The surface this binder covers on immunity protein 26, from a polymorphic toxin system of Pectobacteriaceae, is built from strands, loops and a short helical stretch, and it mixes acidic, basic and nonpolar side chains. The binder is a helical miniprotein of 92 residues. Every structure and outcome here is a computed prediction, and none comes from an experiment.

Target: MIDMNADIISNTSIGNIVLGENIERYLNYMYSNHVVRYFDYFLPDDEKRMAYVIDETITIGTLSNGLIKSVGCNEKYKGCYMNSLRTGMRMSDIIKLTDNQRIFNGCIIVNDDFGFSIDLPAPYDEIADDIEHVPLELILKEIRVSDYY

Starting binder: KIIKKYLSTKDPELKIEIKRLIKRALKAYDYALEFGFDLDTEEGKKQFEIKKLQIEFGNIDDFLEKVKNSEFVEMIDEWVEKDNESLKEILQ

Co-folded model of the target and the binder:
């Protein structure tokens, strides 16, 4: 079931919400047990996507047919990636806890694990080319898992 | 030709502005790719190959130098134009 303390699992899940499943699996549970905000949106490929925001904490991104392709969380989420990384950490903490970091399309990728990404806040999502361009005290507030293919 | 304009521009302020628009488009399209472009199509295959090149070449300037004369440059230019309509006014 949806759990704000569940581990963040690369390529797989946040909050026990599993990539590759259909949102229909979760609809009855989420609307019965959580505050859900729903909207659709378009990405630059002009394809329609749908978002389900759970308790203003977890955001589920789906294709128009309901297939879950992205799950993200913000500072209110309490689960960790590999018992270490969580939302709300400083950049210096991320560097200390991981072997390598790189900037990739406005996100931080750690340990070459592309199924797990840490969003850079504006303006660093547009101006940072290298980790050295990110202030060590910057608080990183959002984490996302996705099926990279 | 937005990528060509970026690489040839000598004005530091304009070059910074164009680079930010390219990066914003690449971010937006990478996010769309995470939702799954169709690898059974030529467009989807090109999108996937572009992502592989971004991973291989590290920083954005190395990547842009690699793709400037490649078969992928037109697609990336289209991404930037579509994501950043105001870019047309800057480049004209």
């Amino acid at each position: 079931m949806i759990d704000m303390n569940a581990d963040i699992i690369s390529n797989t899940s946040i909050g026990n919400i599993v990539l590759g499943e259909n949102i229909e699996r979760y609809l009855n549970y989420m609307y019965s047990n959580h505050v859900v905000r729903y909207f659709d949106y378009f990405l630059p490929d002009d394809e329609k996507r749908m978002a389900y925001v759970i308790d203003e904490t977890i955001t589920i991104g789906t294709l128009s047919n309901g297939l879950i392709k992205s799950v993200g969380c913000n500072e209110k989420y309490k689960g960790c990636y590999m018992n270490s990384l969580r939302t709300g950490m400083r950049m210096s903490d991320i560097i200390k806890l991981t072997d390598n970091q790189r900037i990739f399309n406005g996100c931080i990728i750690v340990n070459d694990d592309f199924g797990f990404s840490i969003d850079l806040p504006a303006p660093y999502d547009e101006i940072a080319d290298d980790i050295e361009h990110v202030p060590l005290e910057l608080i990183l507030k959002e984490i996302r898992v996705s099926d990279y293919y | 030709k937005i990528i060509k304009k970026y690489l040839s521009t000598k004005d530091p302020e304009l070059k910074i502005e164009i680079k930010r628009l390219i990066k914003r488009a690449l971010k937006a399209y990478d996010y769309a790719l995470e939702f799954g472009f169709d690898l059974d199509t030529e467009e989807g295959k090109k999108q996937f190959e572009i992502k592989k090149l971004q991973i291989e070449f590290g920083n954005i300037d190395d990547f842009l130098e690699k793709v400037k004369n490649s078969e992928f440059v037109e697609m990336i230019d289209e991404w930037v134009e579509k994501d950043n309509e105001s870019l047309k006014e800057i480049l004209q």

The binder's second helix makes most of the contacts, running from target residues D125 to D129 at one end to L43 and R49 at the other. Its third helix lies against target R102 and F104. The starting design is the first lead, and each step edits the current lead.

## Step 1: F37M and I55K

Q: What follows from F37M in a binder loop together with I55K in the third helix?

A: The pair is predicted to bind far better. F37 has no steady contact with the target, whereas M37 rests against target Y149. K55 keeps the backbone hydrogen bond to target R102 and the packing on F104 and F114 that I55 has, and adds a hydrogen bond to the Y149 backbone. Lysine plausibly suits this spot because its carbon chain can lie on aromatic rings while its tip reaches a polar partner. Neither edit can be credited separately, and both enter the current lead.

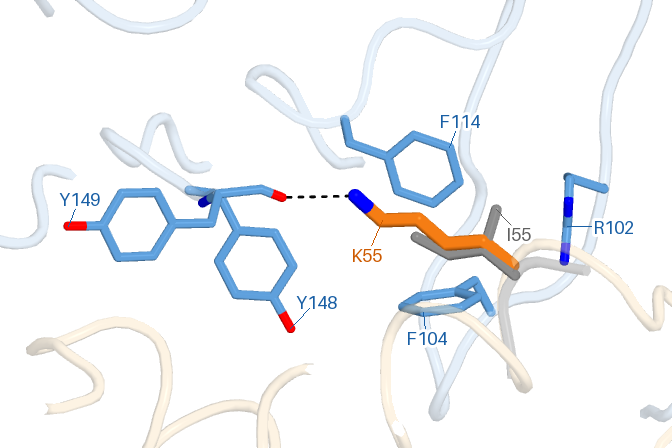
I55K beside target R102, F104, F114, Y148 and Y149, with the old side chain gray, the new one orange and target residues blue. Dashes in these pictures mark polar contacts in a single prediction; the text counts only contacts that most of the models share.

## Step 2: K23Q and L26A

Q: How does the second helix respond to K23Q and L26A?

A: This variant is predicted to bind far worse, and the model cannot place it reliably. In the lead, K23 forms a salt bridge with target D129, lies along E126 and hydrogen-bonds to the backbone of E126 and A128. L26 only grazes target N105. Losing the lysine's charge is the likelier cause, though the pair leaves that unproven. Both edits are dropped.

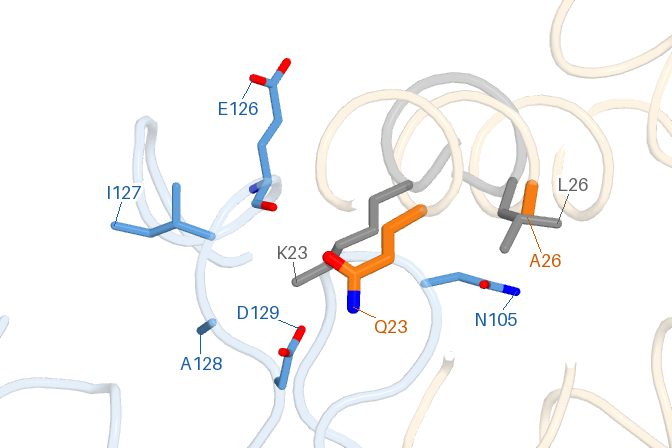
K23Q and L26A overlaid on the lead's pose, near target N105, E126, A128 and D129.

## Step 3: F35E

Q: What if F35E replaces a ring with an acid at the end of the second helix?

A: The prediction is far worse binding, with no trustworthy pose. F35 nestles among target L43, R49, G61, T62, L63, K69 and S70. In this lead, glutamate apparently cannot make up for the ring's broad packing, despite the basic residues nearby. F35 stays.

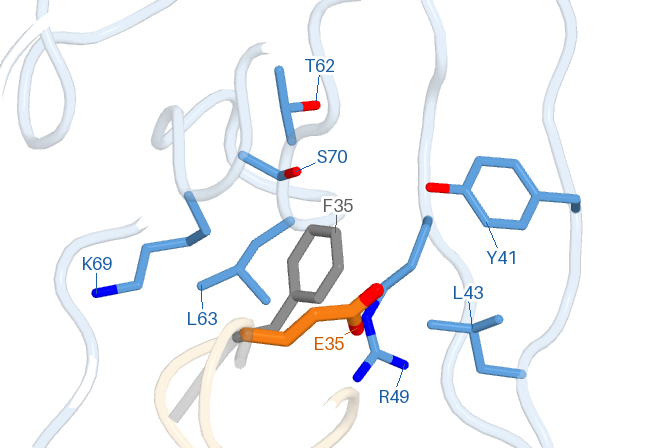
F35E overlaid on the lead's pose, among target Y41, L43, R49, L63 and K69.

## Step 4: R20W

Q: What does R20W do early in the second helix?

A: It is predicted to bind far worse, and its placement becomes uncertain. R20 pairs with target E126 and leans on I127. Tryptophan could offer nonpolar surface to I127, but it has no charge for E126, and its rigid bulk may fit poorly. The lead keeps R20.

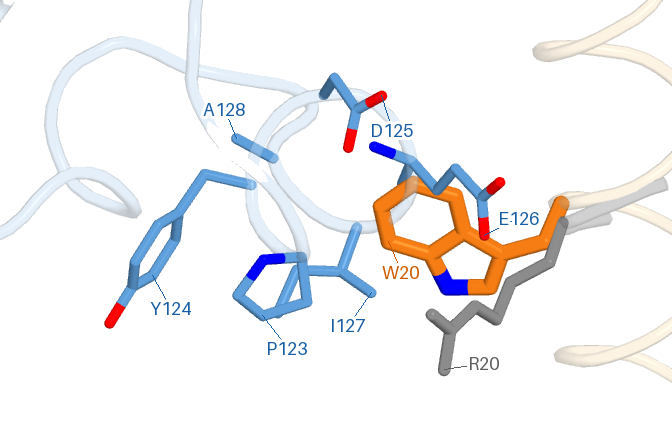
R20W overlaid on the lead's pose, beside target residues P123 to A128.

## Step 5: R24Q

Q: One turn along the helix, how does R24Q fare?

A: Far worse binding is predicted. R24 makes a salt bridge with target E126, which the shorter, neutral Q24 hardly reaches. Binder R20 also loses its packing on target I127, and binder Y31 its packing on L43. This suggests that the charge pair helps seat the whole helix. The edit is discarded.

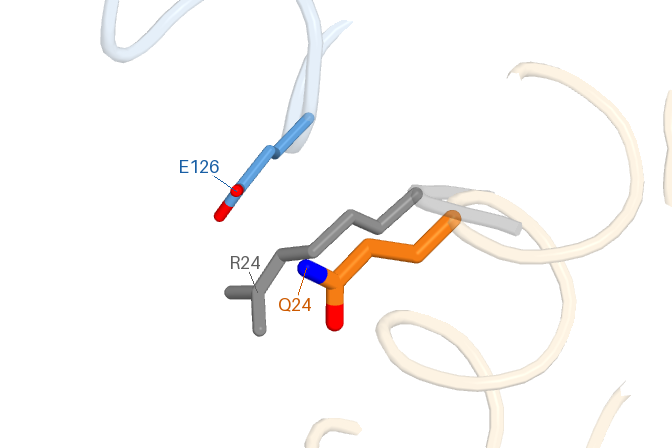
R24Q next to target E126.

## Step 6: F35Y

Q: What comes of adding a hydroxyl with F35Y?

A: The design is predicted to bind worse. Y35 retains most of the phenylalanine's packing, loses target S70 and gains a hydrogen bond to Y41, while binder A32 picks up target D45. These contacts do not readily explain the decline, and they show that an added hydrogen bond is no guarantee of a gain. The lead is unchanged.

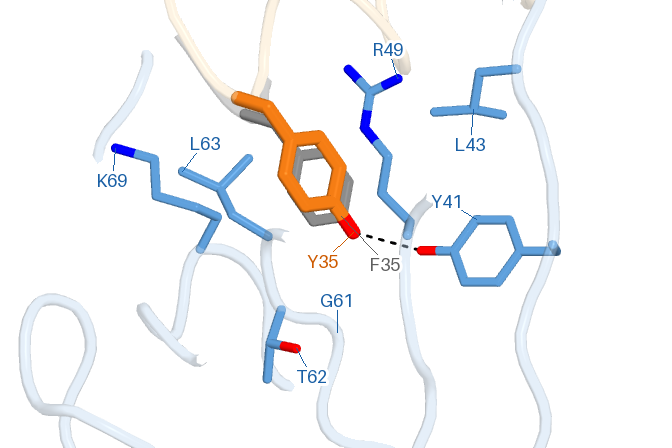
F35Y among target Y41, L43, R49, T62, L63 and K69.

## Step 7: E34K and G58N

Q: What happens with E34K in the second helix and G58N in a loop?

A: Predicted binding is about the same. E34 has a salt bridge to target R144, a hydrogen bond to S70 and packing on S146 and Y148; K34 keeps only Y148. N58, like the glycine, makes just glancing contact. Elsewhere, binder A32 and F35 gain packing on target D45 and R144 respectively, while binder A28, D30 and Y31 lose contacts. Gains and losses may cancel, but the two edits cannot be separated. Neither is kept.

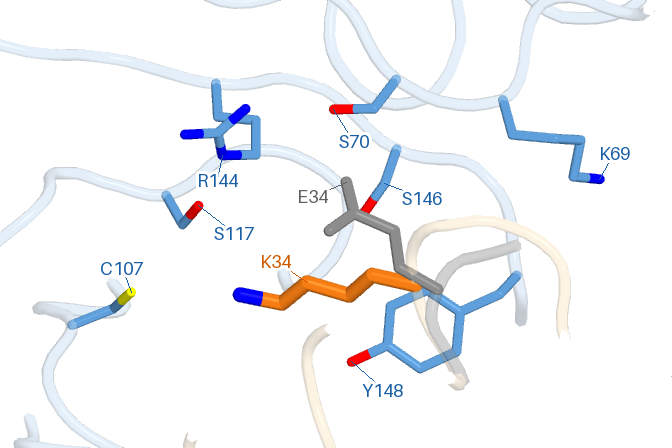
E34K near target K69, S70, R144, S146 and Y148.

## Step 8: K19E and A32T

Q: How do K19E and A32T, far apart on the second helix, affect the design?

A: Together they are predicted to bind far worse, leaving no dependable pose. K19 pairs with target D129, so a glutamate there would set acid against acid. A32 sits against target L43 and hydrogen-bonds through its backbone to R49, where a branched threonine might crowd the fit. Either could be responsible, and both are left behind.

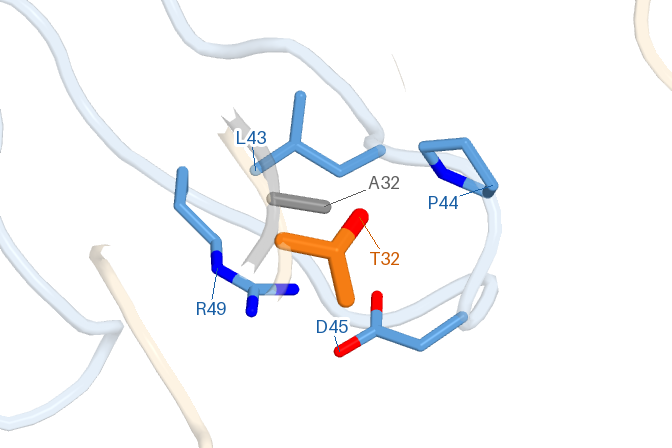
A32T beside target L43, P44, D45 and R49.

## Step 9: Y31R

Q: What is the effect of Y31R in the second helix?

A: This design is predicted to bind better. Y31 hydrogen-bonds to target Y41 and packs against L43 and R144. R31 gives up Y41 and L43, stays against R144 and finds a hydrogen bond to the backbone of target N105. Binder A32 gains target D45, and binder F35 loses S70. Two nearby positive charges might seem unfavorable, but arginines can stack, and the new bond may outweigh the repulsion. Y31R joins F37M and I55K in the current lead.

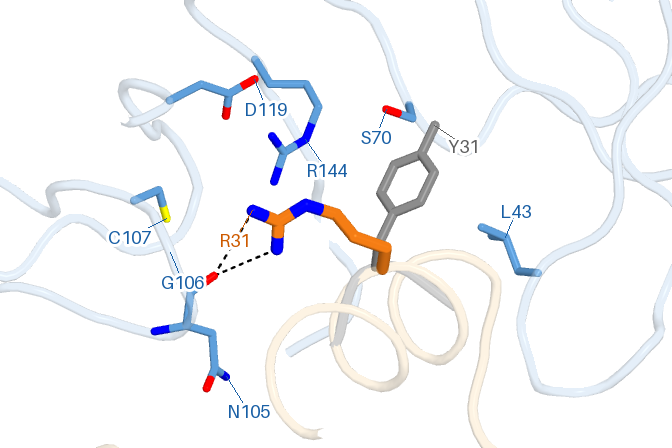
Y31R near target L43, N105, D119 and R144.

## Step 10: I60F

Q: What does I60F bring to the fourth helix?

A: It is predicted to bind far worse, without a credible pose. I60 only brushes target D129, so interface contacts say little about why. The larger ring may disturb the binder's own packing. I60 remains.

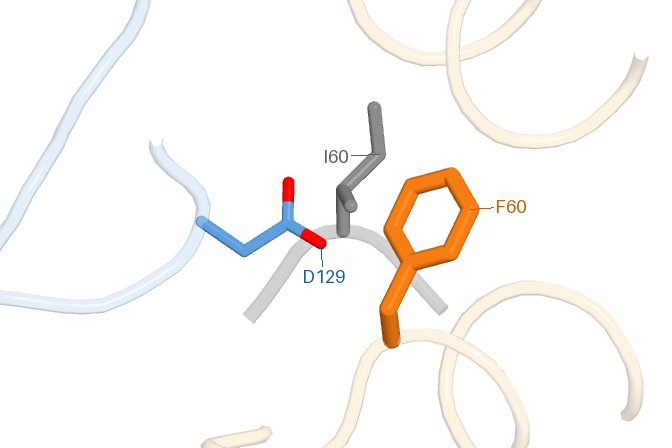
I60F overlaid on the lead's pose, near target D129.

## Step 11: A28L and I60F

Q: And if A28L accompanies I60F?

A: Again the design is predicted to bind far worse, and the model settles on no reliable arrangement. In the lead, A28 rests on target P44. Since I60F alone already has this effect, the step reveals little about the leucine. Neither edit goes forward.

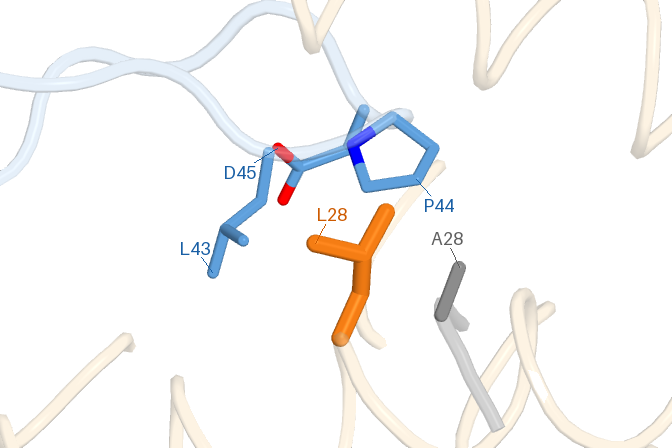
A28L overlaid on the lead's pose, beside target L43, P44 and D45.

## Step 12: A28L

Q: What does A28L do by itself?

A: It too is predicted to bind far worse, with an uncertain pose. Alanine lets the helix approach target P44 closely, and leucine may need more room than is available with the rest of this lead unchanged. A28 is retained.

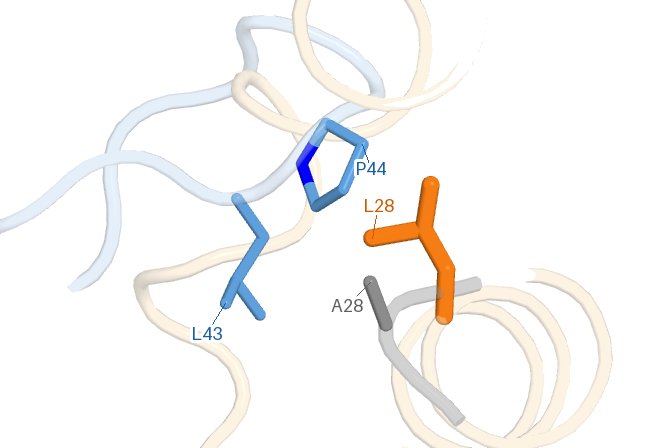
A28L overlaid on the lead's pose, next to target L43 and P44.

## Step 13: F35E

Q: How does F35E fare now that the lead carries R31?

A: Predicted binding is essentially unchanged. E35 keeps packing on target L43 and R49, trades G61, T62, L63 and K69 for S70, and hydrogen-bonds to Y41 and, through its backbone, to R49. Binder R31 gains packing on target L43 but loses its bond to N105, and binder Q54 loses its bond to R102.

Only Y31R separates this design from that of step 3, so tolerance for glutamate depends on position 31. Perhaps arginine offsets the added negative charge, or removing the tyrosine frees Y41 as a partner. With no gain, the lead keeps F35.

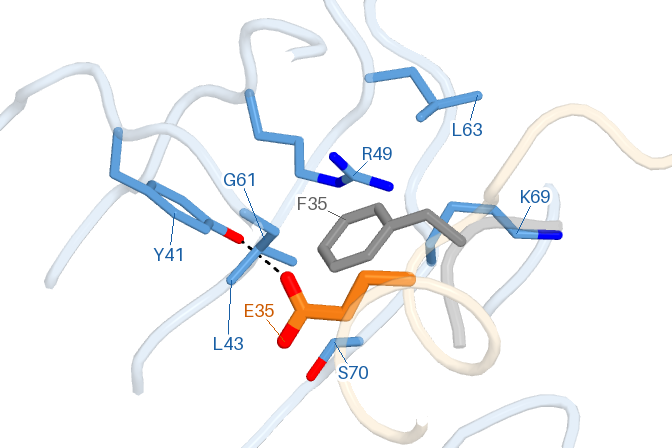
F35E among target Y41, L43, R49, K69 and S70.

## Step 14: A28L and F35E

Q: What results from combining A28L with F35E?

A: The pair is predicted to bind about as well as the current lead. L28 packs on target P44, as the alanine does, and E35 sits much as in step 13. Binder K23 gains a hydrogen bond to the backbone of target I127, and binder K27 a salt bridge with E126, while binder R31, E34 and Q54 each give up a contact. Compared with step 12, F35E makes the leucine tolerable, possibly by letting the helix shift. The lead stands.

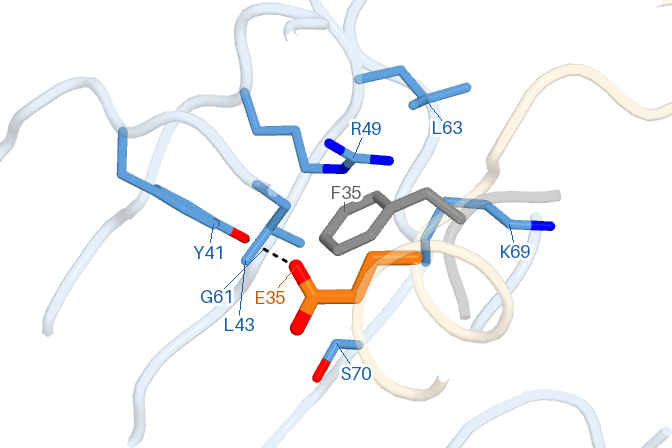
F35E in the variant also carrying A28L, with target Y41, L43, R49 and S70.

## Step 15: E34K

Q: What does E34K do alone on the current lead?

A: It is predicted to bind worse. E34 pairs with target R144 and packs on S146, whereas K34 only skims its neighbors. Binder D30 and R31 both lose their hydrogen bonds to target N105, and new contacts from binder R31 and F35 apparently do not compensate. The acid may matter more once binder R31 sits beside target R144. That would fit step 7, although G58N is also present there. E34 stays.

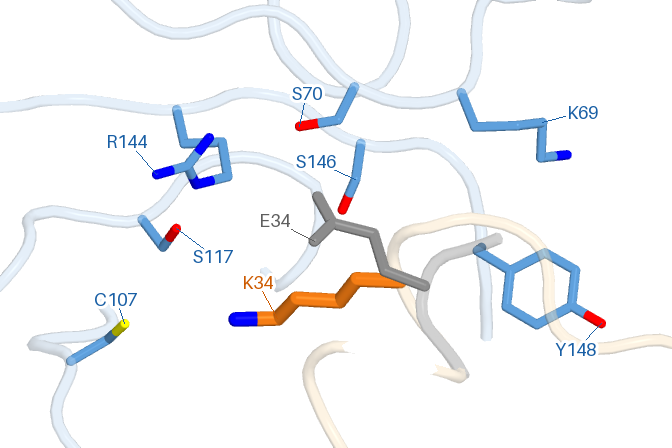
E34K near target K69, C107, R144, S146 and Y148.

## What the target wants

The best design overall is that of step 9, carrying Y31R, F37M and I55K. It is predicted to bind far better than the start, with a confidently modelled interface.

Final binder: KIIKKYLSTKDPELKIEIKRLIKRALKAYDRALEFGMDLDTEEGKKQFEIKKLQKEFGNIDDFLEKVKNSEFVEMIDEWVEKDNESLKEILQ

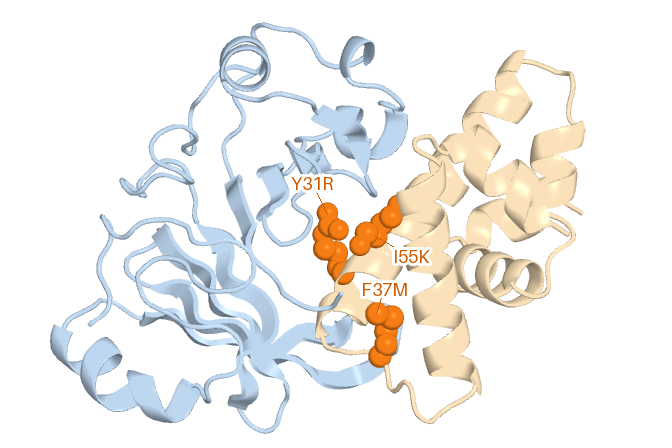
The final complex, with the target pale blue, the binder pale orange and side chains that differ from the start as orange spheres.

The predictions favor long, basic side chains at binder positions 19, 20, 23, 24 and 27, facing target D125, E126 and D129. Single edits support R20 and R24, although R24's salt bridge is not evident in the final model. Evidence for K19 and K23 comes from paired edits, and K27 is untested.

Further along the helix, they favor a small residue at 28 against target P44, arginine at 31 reaching N105, an acid at 34 for R144, and phenylalanine at 35 among L43, R49 and L63. Alanine at 32 is the cautious choice. M37 and K55 are favored as a pair, with K55 lying on target F104 and F114.

The predictions argue against removing positive charge opposite the acidic stretch, against tyrosine at 35 and against phenylalanine at 60. Other choices depend on their neighbors: glutamate at 35 is tolerated only with R31, and leucine at 28 only alongside that glutamate, and neither improves predicted binding.